Designing a minibinder for a Bacillus NUDIX hydrolase

How can a small helical protein grip a surface where greasy side chains sit among charges of both signs? This site on a Bacillus NUDIX hydrolase, formed largely by loops, poses that problem: covering a hydrophobic group pays, while stripping water from an unpaired charge costs.

The target: MKQNISVSVKAAVVKDDSVLLVEYVDHVGLHYNLPGGKVKNGESLREAVLRKVYKETCLKVEVVKMMFVVEYVPDKWNGEFGDQQKVQFQFLCKALPGSHPKIPNPPDENQTGVRWVKIDDIDKVFLLPRIGKKLKIALNEELTRSDALVDKW

The starting binder: MSMKEKFKEVIEVLKELRESVPEEDKEDVNYLIAALEGGARELKLFASYLNSIREENPEVADKVLDAMAKSEELKEFVEELRKIMEEQAQ

Structure prediction before any mutation:
């Protein structure tokens, strides 16, 4: 079997003291993730953020900066979190004025909702992958950190 | 005691433990509670979540296991959980 590394983007869309999460129910039960997904060939990371956030939450956003990278190497976890090796780029975003999130029609696979969660309460929801601590730190330090993405030659 | 009932007791043990750990450790305990309340109640999956925490904060993982082991009803559950956790860490 040919092994490919999936490249994805994820967006922490912040409004006031809260971040937007997508709600899922599947075999692991009720859990949450940041909106986002796989980057298409020919698409920049920023373009993928805009597209996936809209697709999963119907929300239009401004991309502010890249915060950090999450990787999953299946062999390191005995495949317990799936067989797909992943690299996910996490972006800080702001909702554009007048935009409101809602569940898309049709919903993404296993998606049951979209939800604002207070940043201070991120640890009180089952977030997969388990990035809540890193996310809180990154969101609390947003004004003092430069953009991690260089996208100009 | 059924597996469902064992996990309900684990939730109560974790809620009690949360009150006795330092603030910085409460987030890891909260994560486990949230997973179990959401219905993620398979021993292999719970072991995986606990191993994920152990990677970064082994002291909290030990506190969780020790707190569970104080329950007579959970002793076999904890023994099996420890075994699975070790198998996964290989």
């Amino acid at each position: 079997m040919k092994q490919n590394i999936s490249v994805s983007v994820k967006a922490a869309v912040v409004k006031d003291d809260s971040v937007l999460l997508v709600e899922y129910v599947d075999h692991v039960g009720l859990h949450y993730n940041l909106p986002g997904g796989k980057v298409k060939n020919g698409e920049s990371l920023r373009e993928a953020v805009l597209r996936k956030v809209y697709k999963e939450t119907c929300l239009k956003v401004e991309v502010v900066k890249m915060m950090f990278v999450v990787e999953y190497v299946p062999d390191k976890w005995n495949g317990e979190f799936g067989d797909q090796q992943k690299v996910q780029f996490q972006f800080l975003c702001k909702a554009l004025p007048g935009s409101h999130p809602k569940i898309p029609n049709p919903p993404d696979e296993n998606q049951t909702g979209v939800r604002w969660v207070k940043i201070d309460d991120i640890d009180k929801v089952f977030l997969l992958p388990r990035i809540g601590k890193k996310l809180k730190i990154a969101l609390n330090e947003e004004l003092t950190r430069s953009d991690a993405l260089v996208d100009k030659w | 005691m059924s597996m469902k009932e064992k996990f309900k007791e684990v939730i109560e043990v974790l809620k009690e433990l949360r009150e006795s750990v330092p603030e910085e450790d409460k987030e890891d305990v909260n994560y486990l509670i949230a997973a179990l309340e959401g219905g993620a109640r398979e021993l292999k999956l719970f072991a995986s979540y606990l191993n994920s925490i152990r990677e970064e904060n082994p002291e909290v993982a030990d506190k969780v296991l020790d707190a569970m082991a104080k329950s007579e009803e959970l002793k076999e559950f904890v023994e099996e959980l420890r075994k699975i956790m070790e198998e996964q860490a290989q």

Every structure and binding outcome here is computed, not measured. Each candidate makes substitutions in the baseline, the best binder so far, and is compared with it.

1. Problem: Are E to S at position 27 and E to D at position 56 tolerated without loss of affinity? Solution: Yes, and predicted affinity even improves. In helix 2, the binder's E27 pairs with target K136 but lies near the negative D123. Serine gives up the salt bridge and removes the like charge, while the binder's D56, in helix 3, keeps the bridge to target R130. Relieved repulsion is a plausible cause, though neither substitution is isolated. Both enter the baseline.

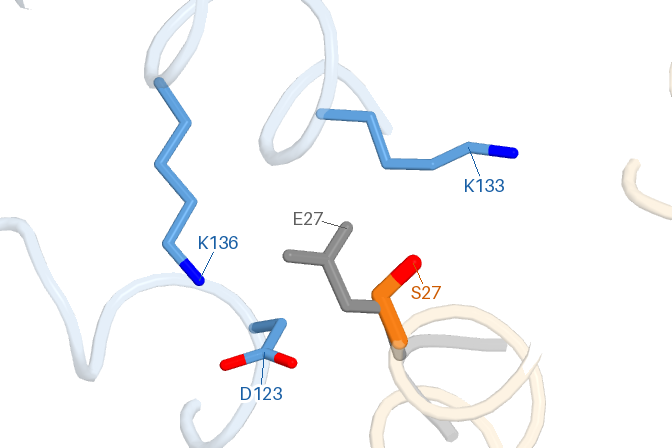
E to S at position 27 beside target D123, K133 and K136, with the old side chain gray, the new orange and target residues blue. Dashes in these pictures mark polar contacts in a single prediction; the discussion ignores those that don't recur across predictions.

2. Problem: True or false: Y to W at position 49 with Q to F at position 88 would outperform the baseline. Solution: False, they are predicted to roughly tie. In helix 3, tryptophan keeps target F126 and trades F81 for V28. In helix 5, phenylalanine still touches target E80 but loses a hydrogen bond to N78. The baseline stands.

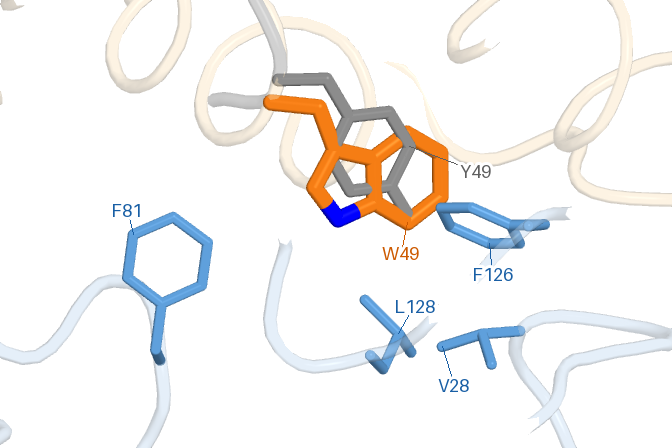
Y to W at position 49 among target V28, F81, F126 and L128.

3. Problem: Does G to F at position 39 raise, lower or preserve binding? Solution: It sharply lowers predicted binding. This loop glycine only grazes target V28, G29, L30 and F126, and with phenylalanine no reliable arrangement emerges. The ring probably lacks room, or the loop needs glycine's flexibility.

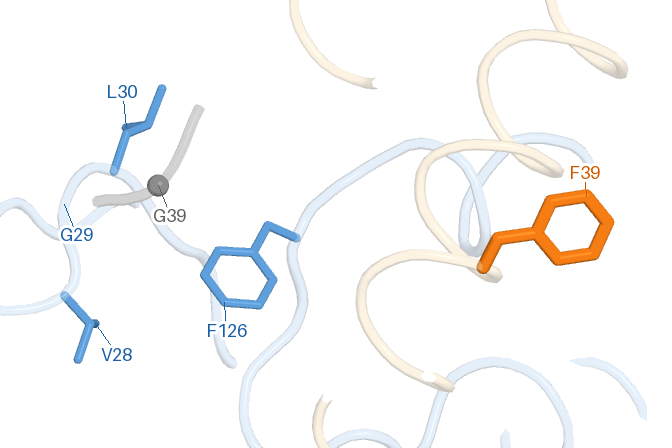
G to F at position 39, overlaid on the earlier pose near target V28, G29, L30 and F126.

4. Problem: What is your verdict on Y to W at position 31: help, hindrance or neither? Solution: A predicted help. Both helix 2 residues lie against target F126 and R130 and hydrogen-bond to the L127 backbone. With the partners unchanged, we can only infer that the broader indole covers them better. The baseline adopts W31.

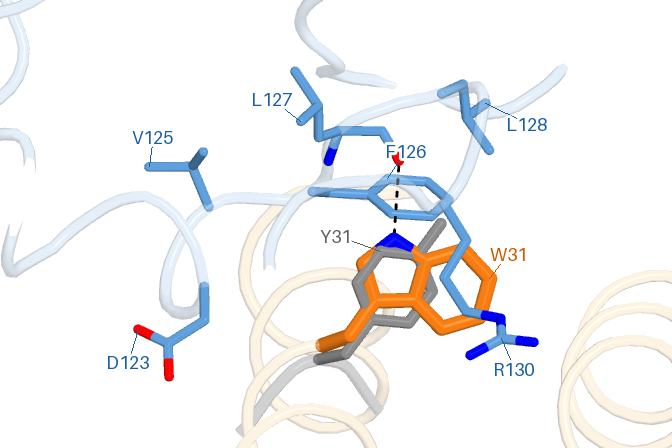
Y to W at position 31 beside target F126, L127 and R130.

5. Problem: Is Q to R at position 88 tolerated? Solution: Yes, with predicted affinity about unchanged. Arginine exchanges the hydrogen bond to target N78 for contact with W77 and a salt bridge to E80, while the binder's A40 loses target V28. Gains and losses may cancel, and the baseline stays.

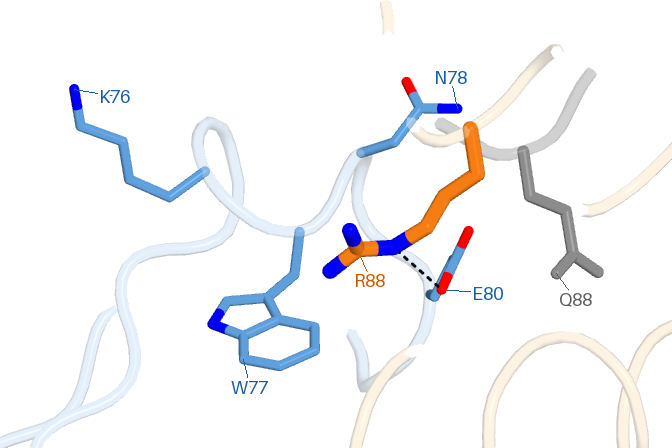
Q to R at position 88 near target W77, N78 and E80.

6. Problem: True or false: E to L at position 24 would beat the baseline. Solution: False, the prediction is a near tie. In helix 2, a backbone-mediated hydrogen bond to target K133 disappears, and leucine finds no lasting partner. The binder's D25 pairs with that lysine instead, perhaps compensating. We keep E24.

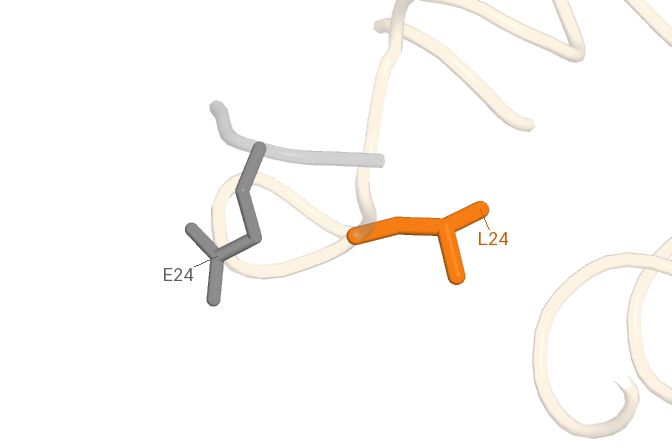
E to L at position 24, with the old binder overlaid on the new pose and no target residue near enough to draw.

7. Problem: Do I to V at position 53, E to D at position 55 and Q to M at position 88 raise, lower or preserve binding? Solution: They roughly preserve it in the model. Valine still rests on target R130, aspartate moves against W77, and methionine retains the backbone hydrogen bond to N78 while touching E80. These modest changes leave the baseline in place.

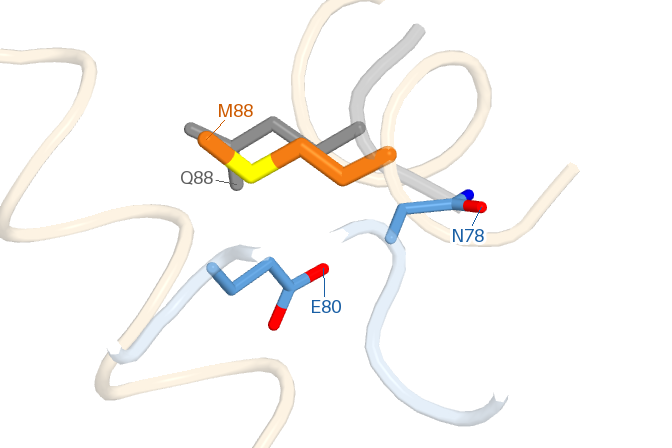
Q to M at position 88 beside target N78 and E80.

8. Problem: How would you judge N to A at position 30, L to F at position 45 and S to P at position 52? Solution: A predicted hindrance. Alanine keeps target K124, and phenylalanine adds H27 to its V28 contact. Proline loses serine's side-chain hydrogen bond to target R130 and may distort helix 3, making it the likeliest, though unproven, culprit.

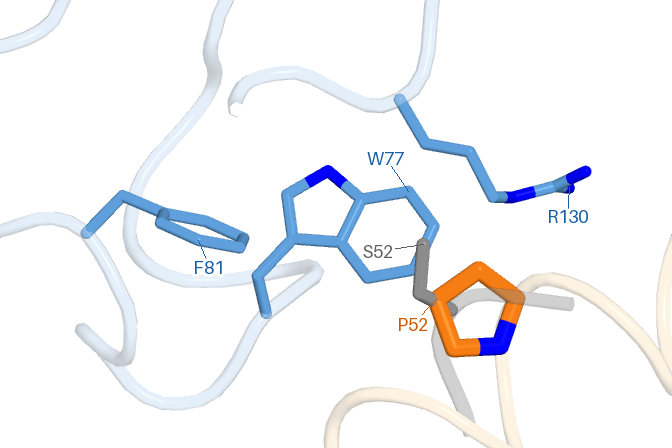
S to P at position 52 near target W77, F81 and R130.

9. Problem: Can affinity survive E to W at position 24, N to K at position 30 and W to D at position 31? Solution: No, predicted affinity falls steeply. The binder docks differently, its D31 pairing with target K40, R51 and K55 and its K30 with target D108, while its W24 has no stable partner. The new salt bridges apparently cannot replace the aromatic contact with target F126 and R130.

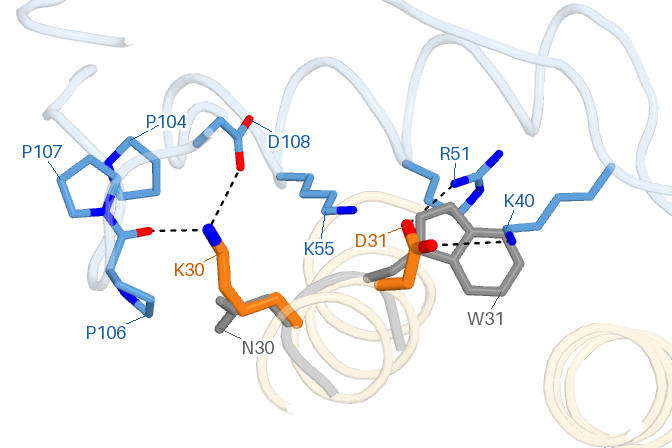
W to D at position 31 and N to K at position 30 near target K40, R51, K55 and D108, with the old binder overlaid on the new pose.

10. Problem: True or false: A to Q at position 40, L to W at position 45 and S to W at position 52 would together outperform the baseline. Solution: False, they are computed to be about level. The tryptophans both reach target E80, and the one at 52 hydrogen-bonds to it, though the side-chain bond to R130 goes. In the loop, glutamine loses alanine's hold on target V28. The added bulk brings no net gain, so the baseline remains.

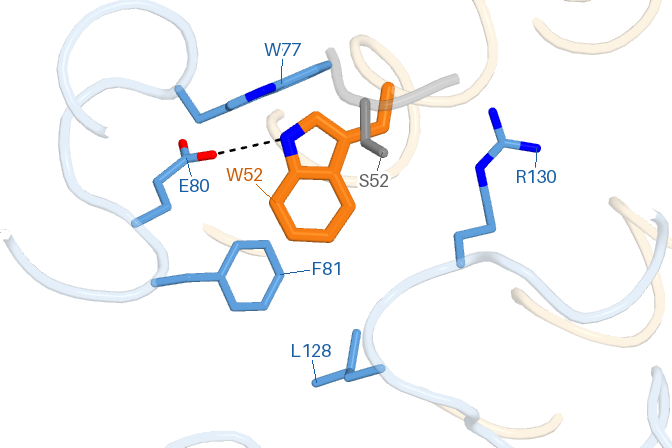
S to W at position 52 among target W77, E80, F81 and R130.

11. Problem: Do W to G at position 31 and A to I at position 89 raise, lower or preserve binding? Solution: They greatly lower predicted binding. Glycine makes a backbone hydrogen bond to target D123 but abandons F126, L127 and R130, and the binder's D28 also loses R130. Position 89 hardly meets the target before or after, so the missing indole is the probable cause.

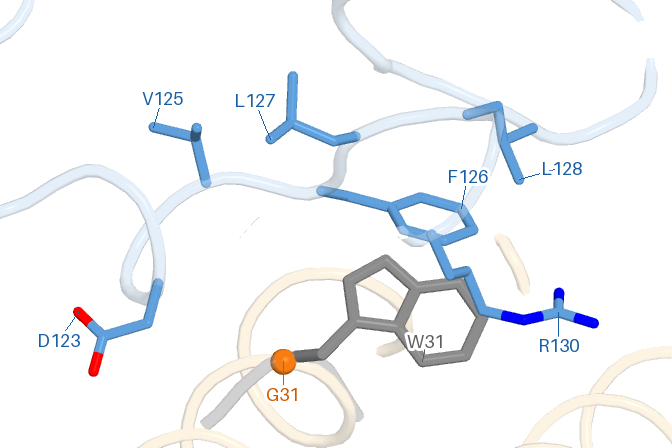
W to G at position 31 beside target D123, F126, L127 and R130.

12. Problem: Are S to E at position 27, N to S at position 30 and E to F at position 55 a help, a hindrance or neither? Solution: A hindrance, by prediction. The new serine hydrogen-bonds to target D123, and phenylalanine settles on W77. Glutamate regains the bridge to target K136 but again puts negative charge beside D123. This echoes the first candidate, without isolating the cause.

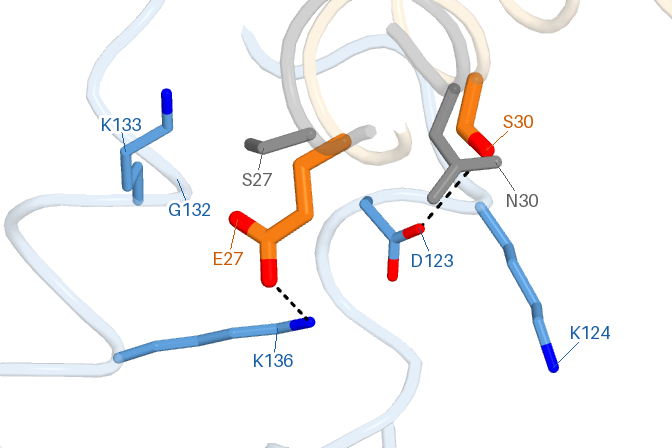
S to E at position 27 and N to S at position 30 near target D123, K124 and K136.

13. Problem: Are S to V at position 48, Q to N at position 88 and A to E at position 89 tolerated? Solution: Yes, predicted affinity holds about steady. In helix 3, valine sits more closely against target E80 and F81 than serine does. The shorter asparagine loses the bond to target N78, and glutamate finds no partner. Nothing is carried forward.

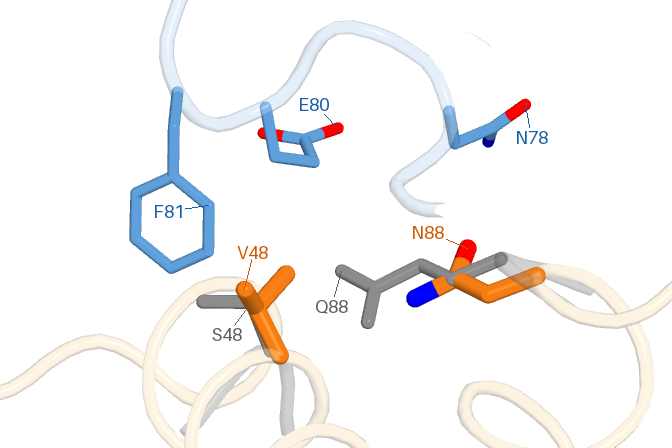
S to V at position 48 and Q to N at position 88 near target N78, E80 and F81.

14. Problem: True or false: Y to W at position 49, on its own, would outperform the baseline. Solution: False, a near tie is expected. Tryptophan keeps target F126 and reaches V28, but the binder's A40 lets go of that valine, as in the second candidate. One contact seems to replace another, and Y49 stays.

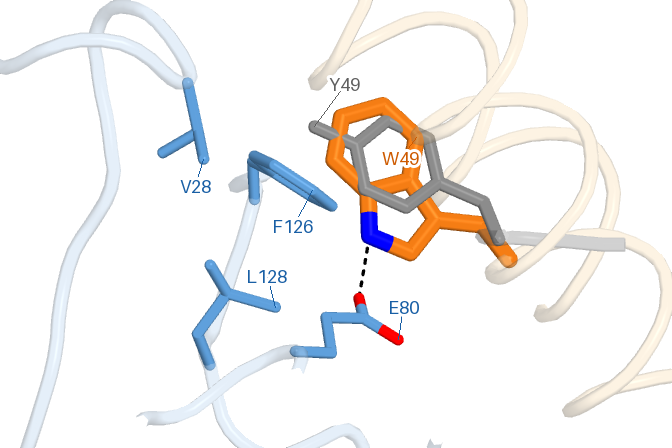
Y to W at position 49 near target V28, E80, F126 and L128.

15. Problem: Do A to Q at position 34 and Y to F at position 49 raise, lower or preserve binding? Solution: They lower predicted binding. In helix 2, glutamine adds target K124 to alanine's contacts with V125 and F126, while phenylalanine keeps F126 and touches F81. The contacts leave the loss unexplained, though a long polar side chain may suit that hydrophobic spot poorly.

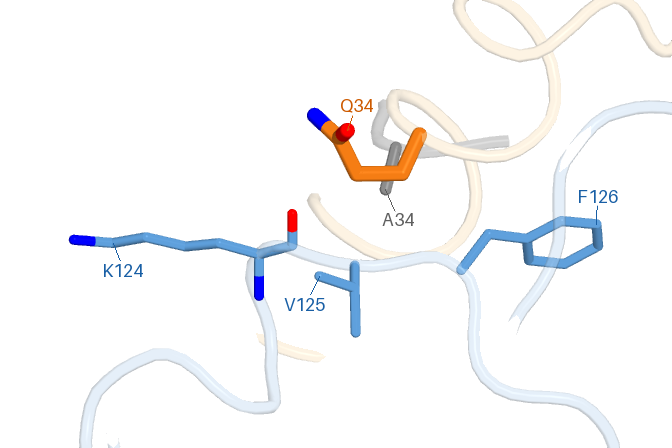
A to Q at position 34 against target K124, V125 and F126.

16. Problem: What is your verdict on K to E at position 4, A to G at position 35 and E to D at position 42? Solution: A predicted help. Position 4, in helix 1, and position 42, in a loop, make no lasting target contact, and glycine in helix 2 only brushes the target F126 that alanine rested on. The contacts do not explain the gain, and no single substitution can claim it. All three enter the baseline.

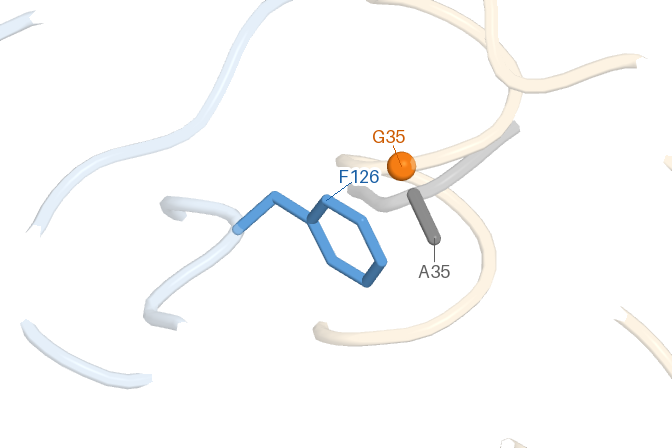
A to G at position 35 beside target F126.

This last candidate is the best overall, predicted to bind far better than the starting design, with a confidently modelled interface.

The final binder: MSMEEKFKEVIEVLKELRESVPEEDKSDVNWLIAGLEGGARDLKLFASYLNSIREDNPEVADKVLDAMAKSEELKEFVEELRKIMEEQAQ

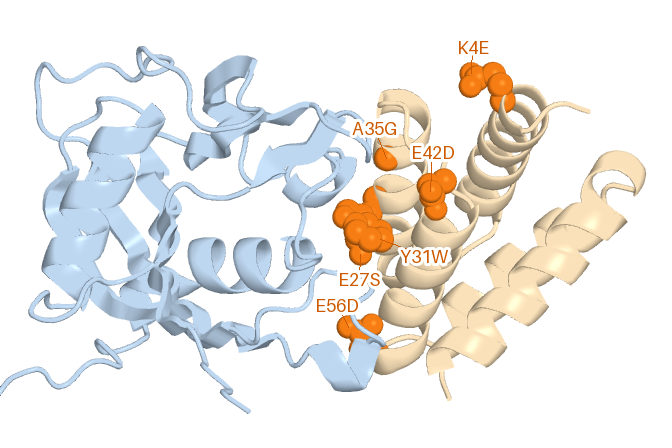
The final complex, with the target pale blue, the binder pale orange and side chains that differ from the start as orange spheres.

What, then, does this target want? The predictions favor a large aromatic at binder position 31, tryptophan over tyrosine, against target F126 and R130. They favor small residues at 34 and 35, glycine over a bulky ring at 39, and an aromatic at 49 to share the covering of target F126. The binder's D28 and D56 offer negative charge to target R130, its S52 adds hydrogen bonds, and its K44 pairs with target E80. Beside target D123, neutral serine appears preferable at binder position 27.

The predictions argue against removing the ring at 31 and, less certainly because other substitutions came along, against glutamate at 27, glutamine at 34 and proline at 52. Position 88 accepts varied side chains with little predicted effect, a reminder that an extra contact need not make a better design.